# Designing a minibinder for an Asgard DUF35 protein

The target is a DUF35 domain-containing protein from the Asgard group.

Target sequence: MRIKGSVCPVCDHSVVPPRVICPKCGVGKTEMDQVTFSNTGTIESFTTSRMPPEGFADTLLLALVRLREGPVVLCSGQGSFSDQIDIGSDVMIEKNKEGLLTFRPS

Starting minibinder: GEEKEVEKSLKELTIYIRRKKGGKSYLDALNDKLSKLQELYDQEDQPIQKRLIRLFMIFTKIMMRMVRKGKANSAKYKLPVVDENQ

Folding the sequences together gives this model.
Amino acid sequence: MRIKGSVCPVCDHSVVPPRVICPKCGVGKTEMDQVTFSNTGTIESFTTSRMPPEGFADTLLLALVRLREGPVVLCSGQGSFSDQIDIGSDVMIEKNKEGLLTFRPS
Amino acid sequence: GEEKEVEKSLKELTIYIRRKKGGKSYLDALNDKLSKLQELYDQEDQPIQKRLIRLFMIFTKIMMRMVRKGKANSAKYKLPVVDENQ
Repeated sequence: MRIKGSVCPVCDHSVVPPRVICPKCGVGKTEMDQVTFSNTGTIESFTTSRMPPEGFADTLLLALVRLREGPVVLCSGQGSFSDQIDIGSDVMIEKNKEGLLTFRPS
Repeated sequence: GEEKEVEKSLKELTIYIRRKKGGKSYLDALNDKLSKLQELYDQEDQPIQKRLIRLFMIFTKIMMRMVRKGKANSAKYKLPVVDENQ
């Protein structure tokens, strides 16, 4: 699965989800290129929530994952993964039925 | 509760900063993370995803408050301070 996003042709800023106008370069001037990113990345930061929002399991990992091409996304993961990951771990990203980004250890 | 989870996350952050050997303080690292989370929040359109980003931001702010307290109050949580000389 690939992750849809955008890249600014002027400043190389990458974003997920896709946007029309680059948020860094300036409003109304720079149109972004619509691209797809790899569904793989590395964990830059994570935390465990034992009081996740309604609709999630009792324990939820929240991670900032940097995709191979550069953009950072927030992903959730099963709490049981906490013993299998650390800062710098390789992960794979999926989008669930509700459109949320999730990760799993590679 | 949440305070215990934040304390555990802060200990893991301490290990990460020391491994990087960059001299970055805990507060500098947490501010960078919060700034990144704010960018993600502003860019996100999916409501549930925004709530998850917000939750991560809240935990980050709590960690910042705990680091400040430990620095000022003889480390109530007994966490190391990377930037104790600034």

All structures here are computed, and each change in binding is a prediction of how well the variant fits the target, not a measurement.

## Design 1

The starting sequence, the first working design, receives tyrosine in place of Ser9 and valine in place of Leu52. The pair is predicted to be deleterious and is dropped. In the binder's first helix, Tyr9 packs against target Thr47 where serine made a hydrogen bond. In the third helix, the shorter Val52 keeps target Pro53 and Leu74 and gains Leu100, but loses Phe56 and Leu62. Either the missing hydrogen bond or the altered packing could be responsible.

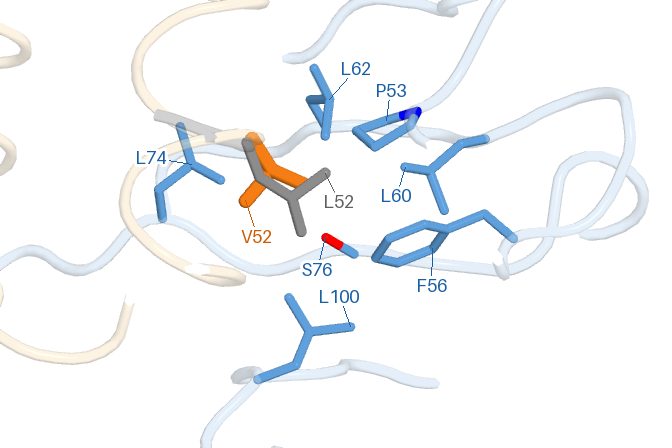
Valine in place of Leu52 near target Pro53, Leu62, Leu74 and Leu100, with the old side chain gray, the new one orange and target residues blue. Here and below, any dashes link polar atoms that lie close in one sampled model; a bond that most other predictions lack is treated as absent in the text.

## Design 2

Isoleucine in place of Leu40 and phenylalanine in place of Leu55 are together predicted to be deleterious. Ile40, in the second helix, holds target Val72 but loses Val73. The ring of Phe55 extends beyond target Leu62 to Ser49, Pro52 and Pro53, while the binder's Leu52 loses target Pro53 and its Phe56 loses target Phe46. The larger ring may gain contacts at its neighbors' expense, though the swaps cannot be separated.

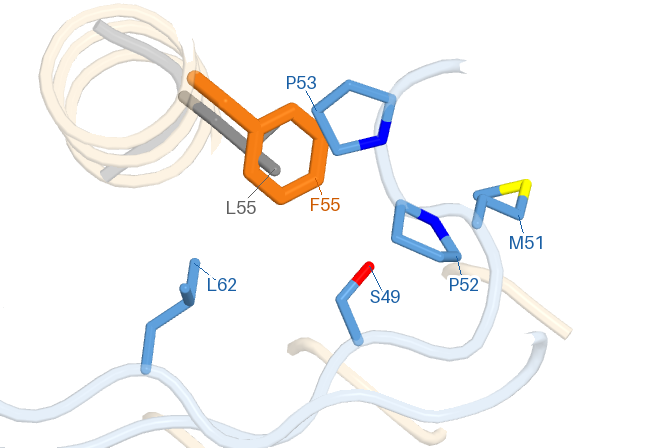
Phenylalanine in place of Leu55, with target Ser49, Pro52, Pro53 and Leu62.

## Design 3

Leucine in place of Phe59 is predicted to be neutral. Both side chains rest on target Ser49 from the third helix, so an aromatic ring appears unnecessary here. The working design stays as it is.

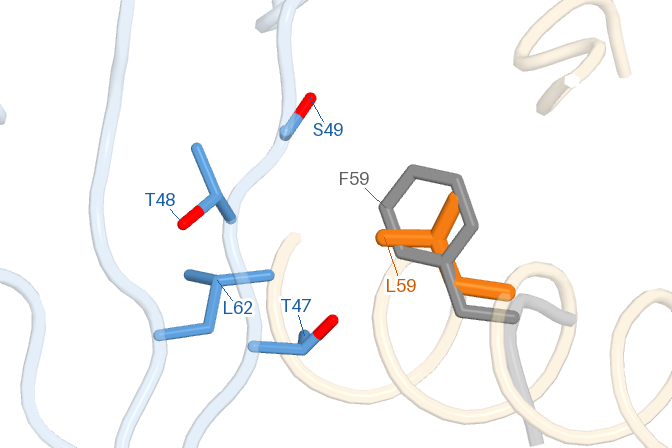
Leucine in place of Phe59, with target Thr47, Ser49 and Leu62.

## Design 4

With tyrosine in place of Leu52 and asparagine in place of Phe56, the predicted effect is strongly deleterious. The variant has no reliable placement on the target, so only the old contacts offer clues. The binder's Phe56 lies against target Phe46, Thr47, Leu62, Ala63, Leu64 and Leu74, a largely nonpolar patch that a small amide would cover poorly. Tyrosine, a helical turn away, may also crowd the space that leucine fills.

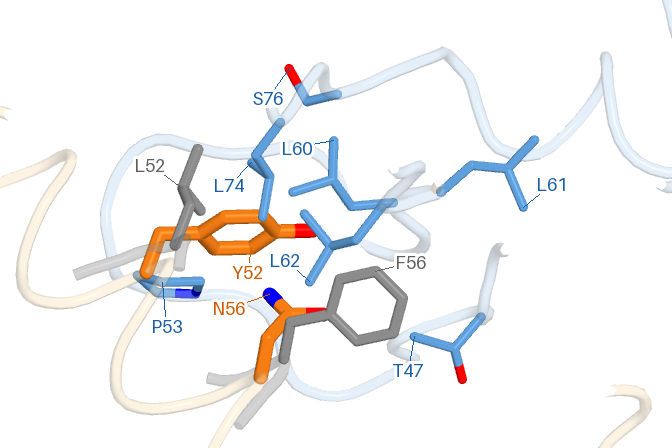
Tyrosine in place of Leu52 and asparagine in place of Phe56, overlaid on the working design's pose, with target Thr47, Pro53, Leu62 and Leu74.

## Design 5

Arginine in place of the binder's Glu44, with glutamate in place of its Phe56, is predicted to be severely deleterious. No dependable binding arrangement emerges. The original loop glutamate only grazes target Pro17, which makes position 56 the likelier cause: burying a carboxylate among leucines would strip away its water and offer little in return.

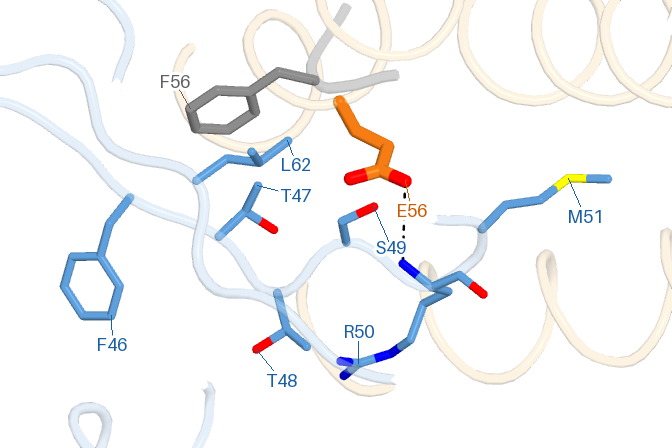
Glutamate in place of Phe56, with target Phe46, Thr47 and Leu62.

## Design 6

This design carries tyrosine in place of Leu40 and glutamine in place of Phe56. It is predicted to be highly deleterious, and its position on the target is uncertain. Glutamine is uncharged but still polar, and lacks the ring's broad nonpolar face. Tyrosine may also fit badly where Leu40 meets target Val72 and Val73.

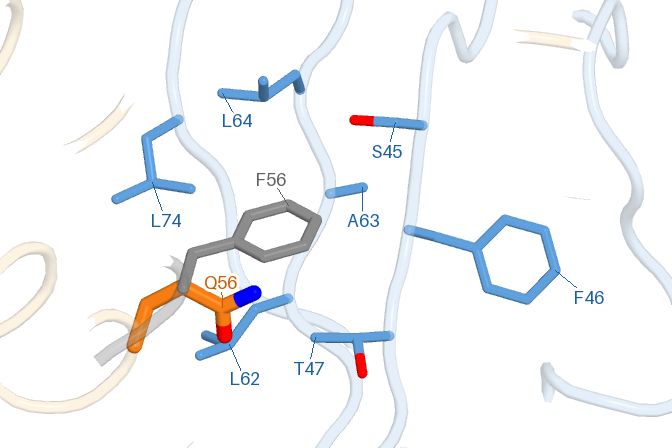
Glutamine in place of Phe56, with target Phe46, Leu62, Leu64 and Leu74.

## Design 7

Proline in place of Leu37 and tryptophan in place of Phe56 give a strongly deleterious prediction, with no trustworthy complex. Leu37 packs on target Leu64 from the second helix, which proline is liable to kink. Tryptophan preserves aromatic character but may be too large. Because proline alone could explain the result, tryptophan's suitability remains open.

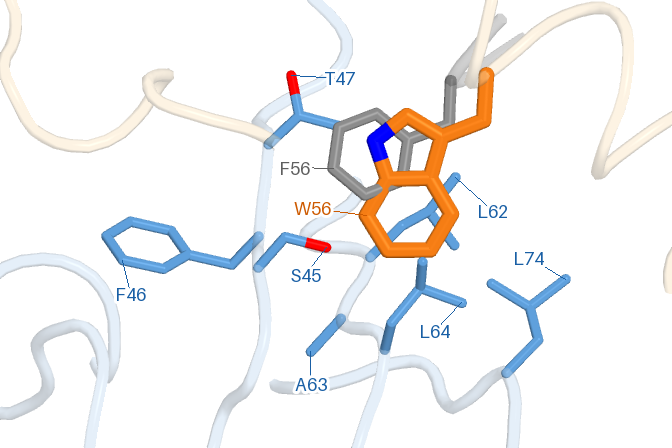
Tryptophan in place of Phe56, with target Phe46, Leu62, Leu64 and Leu74.

## Design 8

Serine in place of Glu5, combined with tryptophan in place of Asp45, is predicted to be sharply deleterious. The binder can no longer be placed with confidence. Serine cannot reproduce the salt bridge from Glu5 to target Arg50. Asp45 has no consistent target contact, although a bulky ring could disturb the loop leading into the third helix. The old contacts do not account well for so large a loss.

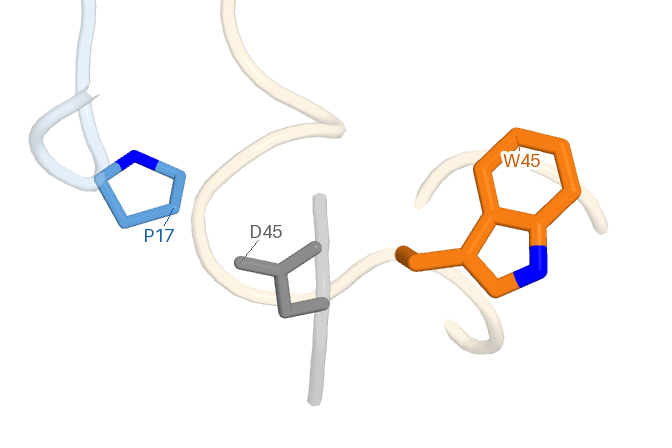
Tryptophan in place of Asp45, overlaid on the working design's pose, with target Pro17.

## Design 9

For histidine in place of Glu2 and alanine in place of Leu40, the prediction is strongly deleterious. The modelled complex is unreliable. Glu2 makes no lasting contact with the target, whereas Leu40 covers target Val72 and Val73. Alanine's methyl group would probably leave a gap there, making it the more plausible cause.

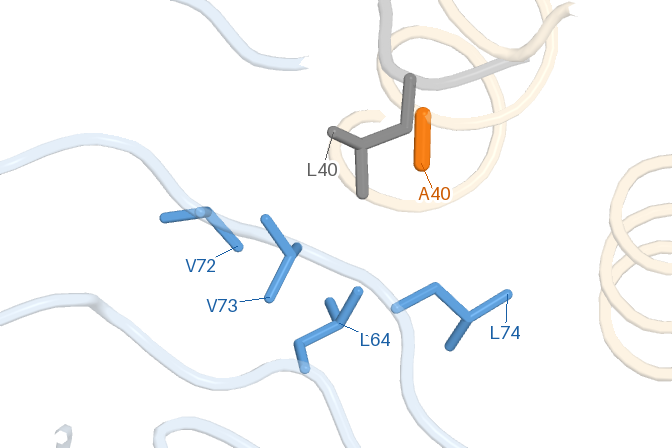
Alanine in place of Leu40, with target Leu64, Val72, Val73 and Leu74.

## Design 10

Glutamine in place of Glu5 is predicted to be neutral and is not kept. The salt bridge to target Arg50 gives way to hydrogen bonds with target Thr47 and the backbone of Thr48. That charge pair therefore seems replaceable, and its removal alone is unlikely to explain design 8.

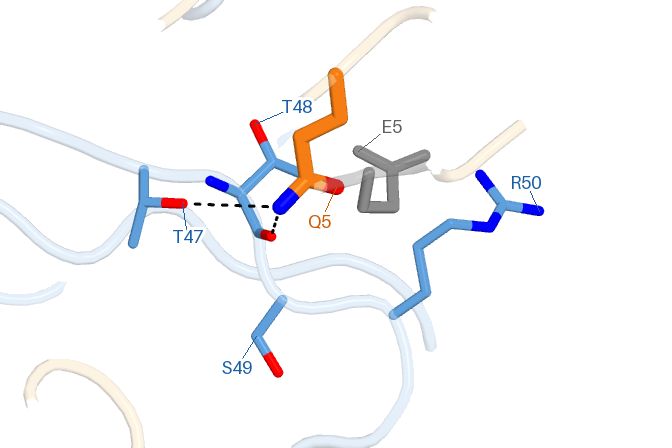
Glutamine in place of Glu5, with target Thr47, Thr48 and Arg50.

## Design 11

Glutamate in place of Gln46 is predicted to be beneficial, and this variant becomes the working design. In the loop before the third helix, glutamine donates a hydrogen bond to the backbone of target Glu98. Glutamate cannot do so and merely brushes target Gly99.

The binder as a whole shifts, however. Its Tyr16 now packs on target Phe46, pairs with that residue's backbone and forms a backbone hydrogen bond to target Ser45. Meanwhile, the binder's Ile48 loses target Phe56, and Leu52 loses target Pro53 and Leu74. The gain plausibly comes from the new strand pairing, since glutamate itself touches so little.

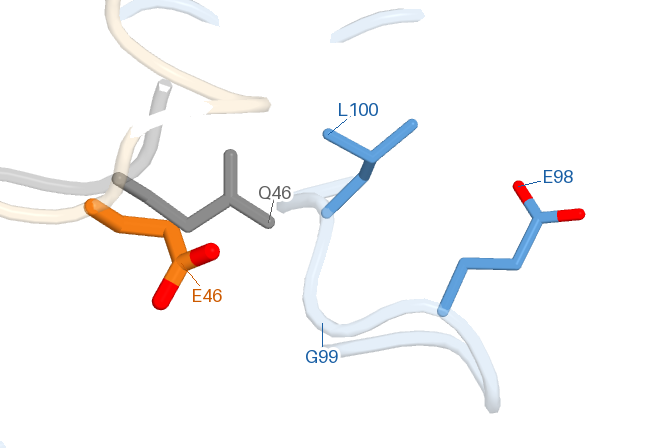
Glutamate in place of Gln46, with target Glu98, Gly99 and Leu100.

## Design 12

Adding leucine in place of Lys33 and leucine in place of Phe59 is predicted to be beneficial, and both swaps join Glu46 in the working design. Lys33, in the second helix, packs on target Ser45, while Leu33 only skims Ser45 and Leu64. Phe59, in the shifted complex, packs on target Thr47, Ser49, Met51 and Leu60, while Leu59 lightly touches the first three. Elsewhere, the binder's Glu46 settles against target Gly99 and its Gln49 against Leu100.

Smaller side chains may let the binder seat better. Leu59 alone is neutral in design 3, but that comparison precedes the shift, so neither swap can take sole credit.

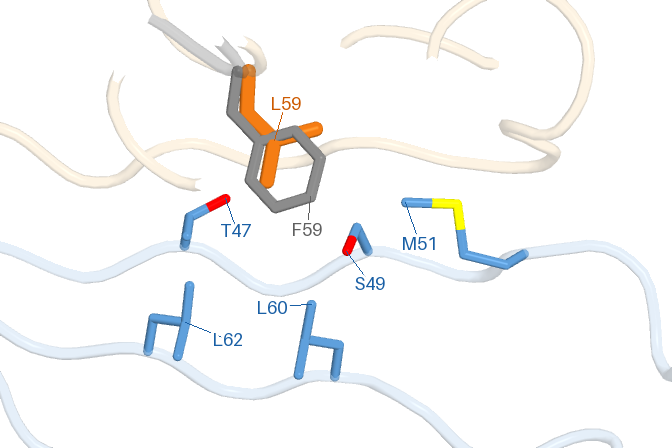
Leucine in place of Phe59, with target Thr47, Ser49, Met51 and Leu60.

## Design 13

The predicted effect of serine in place of Thr14 is neutral, so threonine stays. Either residue, in the binder's first strand, uses its backbone to hydrogen-bond with target Thr47 and pair with Thr48. These bonds do not involve threonine's methyl group, which probably explains the tolerance.

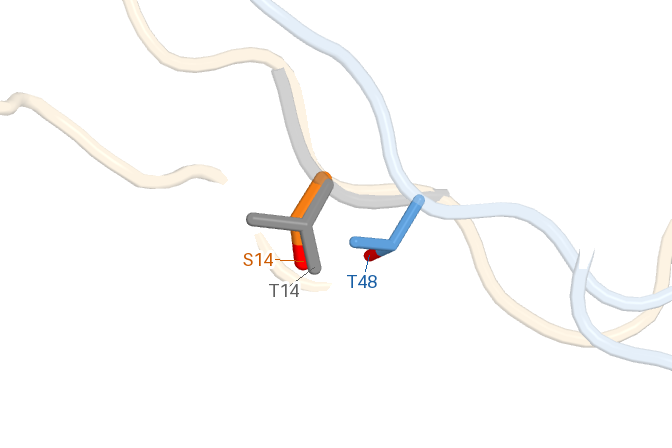
Serine in place of Thr14, with target Thr48.

## Design 14

Lysine in place of Glu46 is predicted to be neutral. The contact with target Gly99 disappears, as does that between the binder's Leu10 and target Met51. Since reversing the charge costs little, the benefit in design 11 probably does not depend on negative charge. Neither glutamate nor lysine makes glutamine's hydrogen bond to target Glu98, which may have favored the earlier arrangement. The working design keeps glutamate.

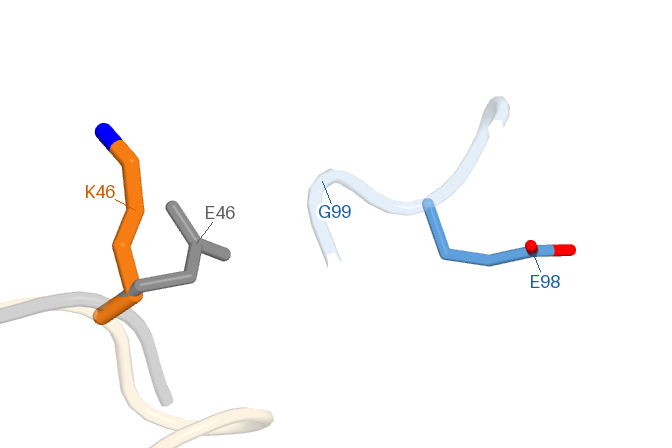
Lysine in place of Glu46, with target Glu98 and Gly99.

## Design 15

Lysine in place of Glu12 and phenylalanine in place of Ile53 are jointly predicted to be neutral, and neither is adopted. Lys12 gives up the salt bridge and packing with target Arg50 but retains the backbone pairing. Phe53 packs on target Leu74 as isoleucine does, though a few other contacts lapse. Unless the swaps offset each other, the backbone at position 12 matters more than its charge.

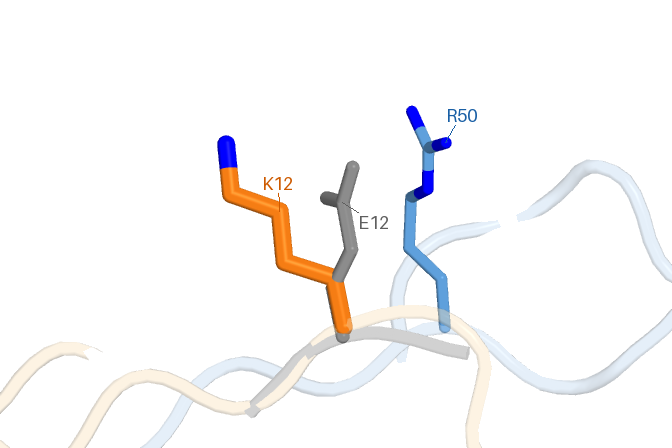
Lysine in place of Glu12, with target Arg50.

## Design 16

With arginine in place of Ile15 and glutamine in place of Lys36, the design is predicted to be deleterious and is set aside. Both new residues make firmer contact than the old ones, Arg15 with target Phe46 and Gln36 with target Leu64. But the binder shifts: its Lys11 loses backbone pairing and packing with target Arg50, and its Leu10 leaves Met51. Loosening this end of the strand may outweigh the added packing.

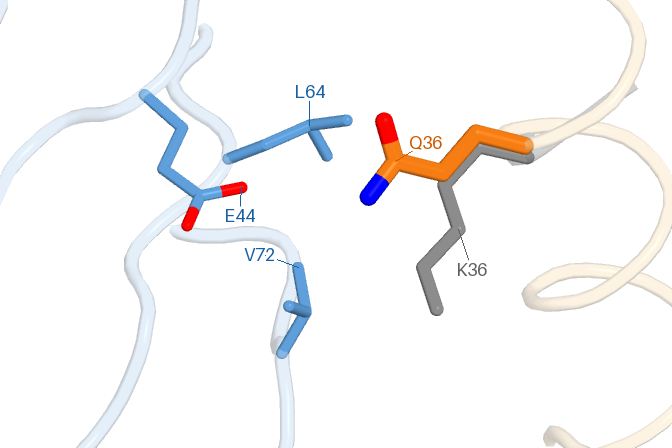
Glutamine in place of Lys36, with target Glu44, Leu64 and Val72.

## The best design

Design 12 is the best overall, with leucine in place of Lys33, glutamate in place of Gln46 and leucine in place of Phe59. It is predicted to bind far better than the starting sequence, and its interface is modelled with confidence.

Final sequence: GEEKEVEKSLKELTIYIRRKKGGKSYLDALNDLLSKLQELYDQEDEPIQKRLIRLFMILTKIMMRMVRKGKANSAKYKLPVVDENQ

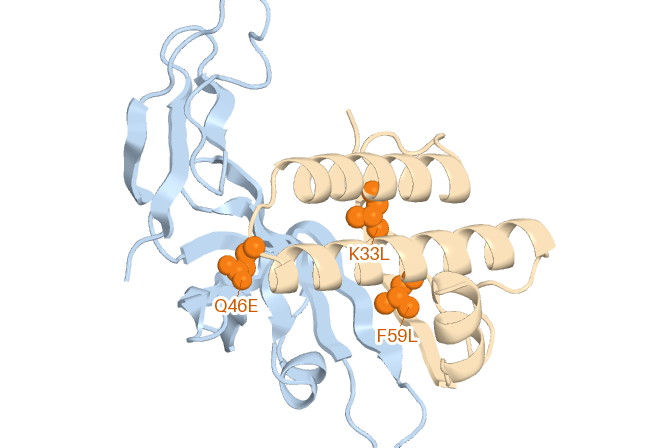
The final complex, with the target pale blue, the binder pale orange and side chains that differ from the start as orange spheres.

## What this target wants

The predictions favor a binder that combines strand pairing with nonpolar packing. Binder residues 11, 12, 14 and 16 pair through their backbones with target Arg50, Thr48 and Phe46, and the ring of Tyr16 covers target Phe46 and Ile87. The side chains at 12 and 14 appear adaptable while that pairing holds.

On the helices, the predictions favor keeping the binder's Phe56 against the patch around target Leu62, Leu64 and Leu74. Binder positions 37, 40, 52 and 55 are best left as leucine, meeting target Leu64, Val72, Leu74 and Leu60 respectively, with a nonpolar residue at 53. The binder's Ile48 covers target Leu100, and its Gln49 supplies an amide to the backbones of target Leu74 and Leu101. Leucine suits binder positions 33 and 59 in combination, and either glutamate or lysine serves at 46.

The predictions argue against polar or charged residues at binder position 56, proline in the second helix, large size changes at 40 or 52, and tryptophan in place of loop residue Asp45, which forms a salt bridge with target Arg19 in the final complex. Each of these warnings is an inference from paired swaps. Extra side-chain contacts also seem a poor trade when they come at the cost of strand pairing.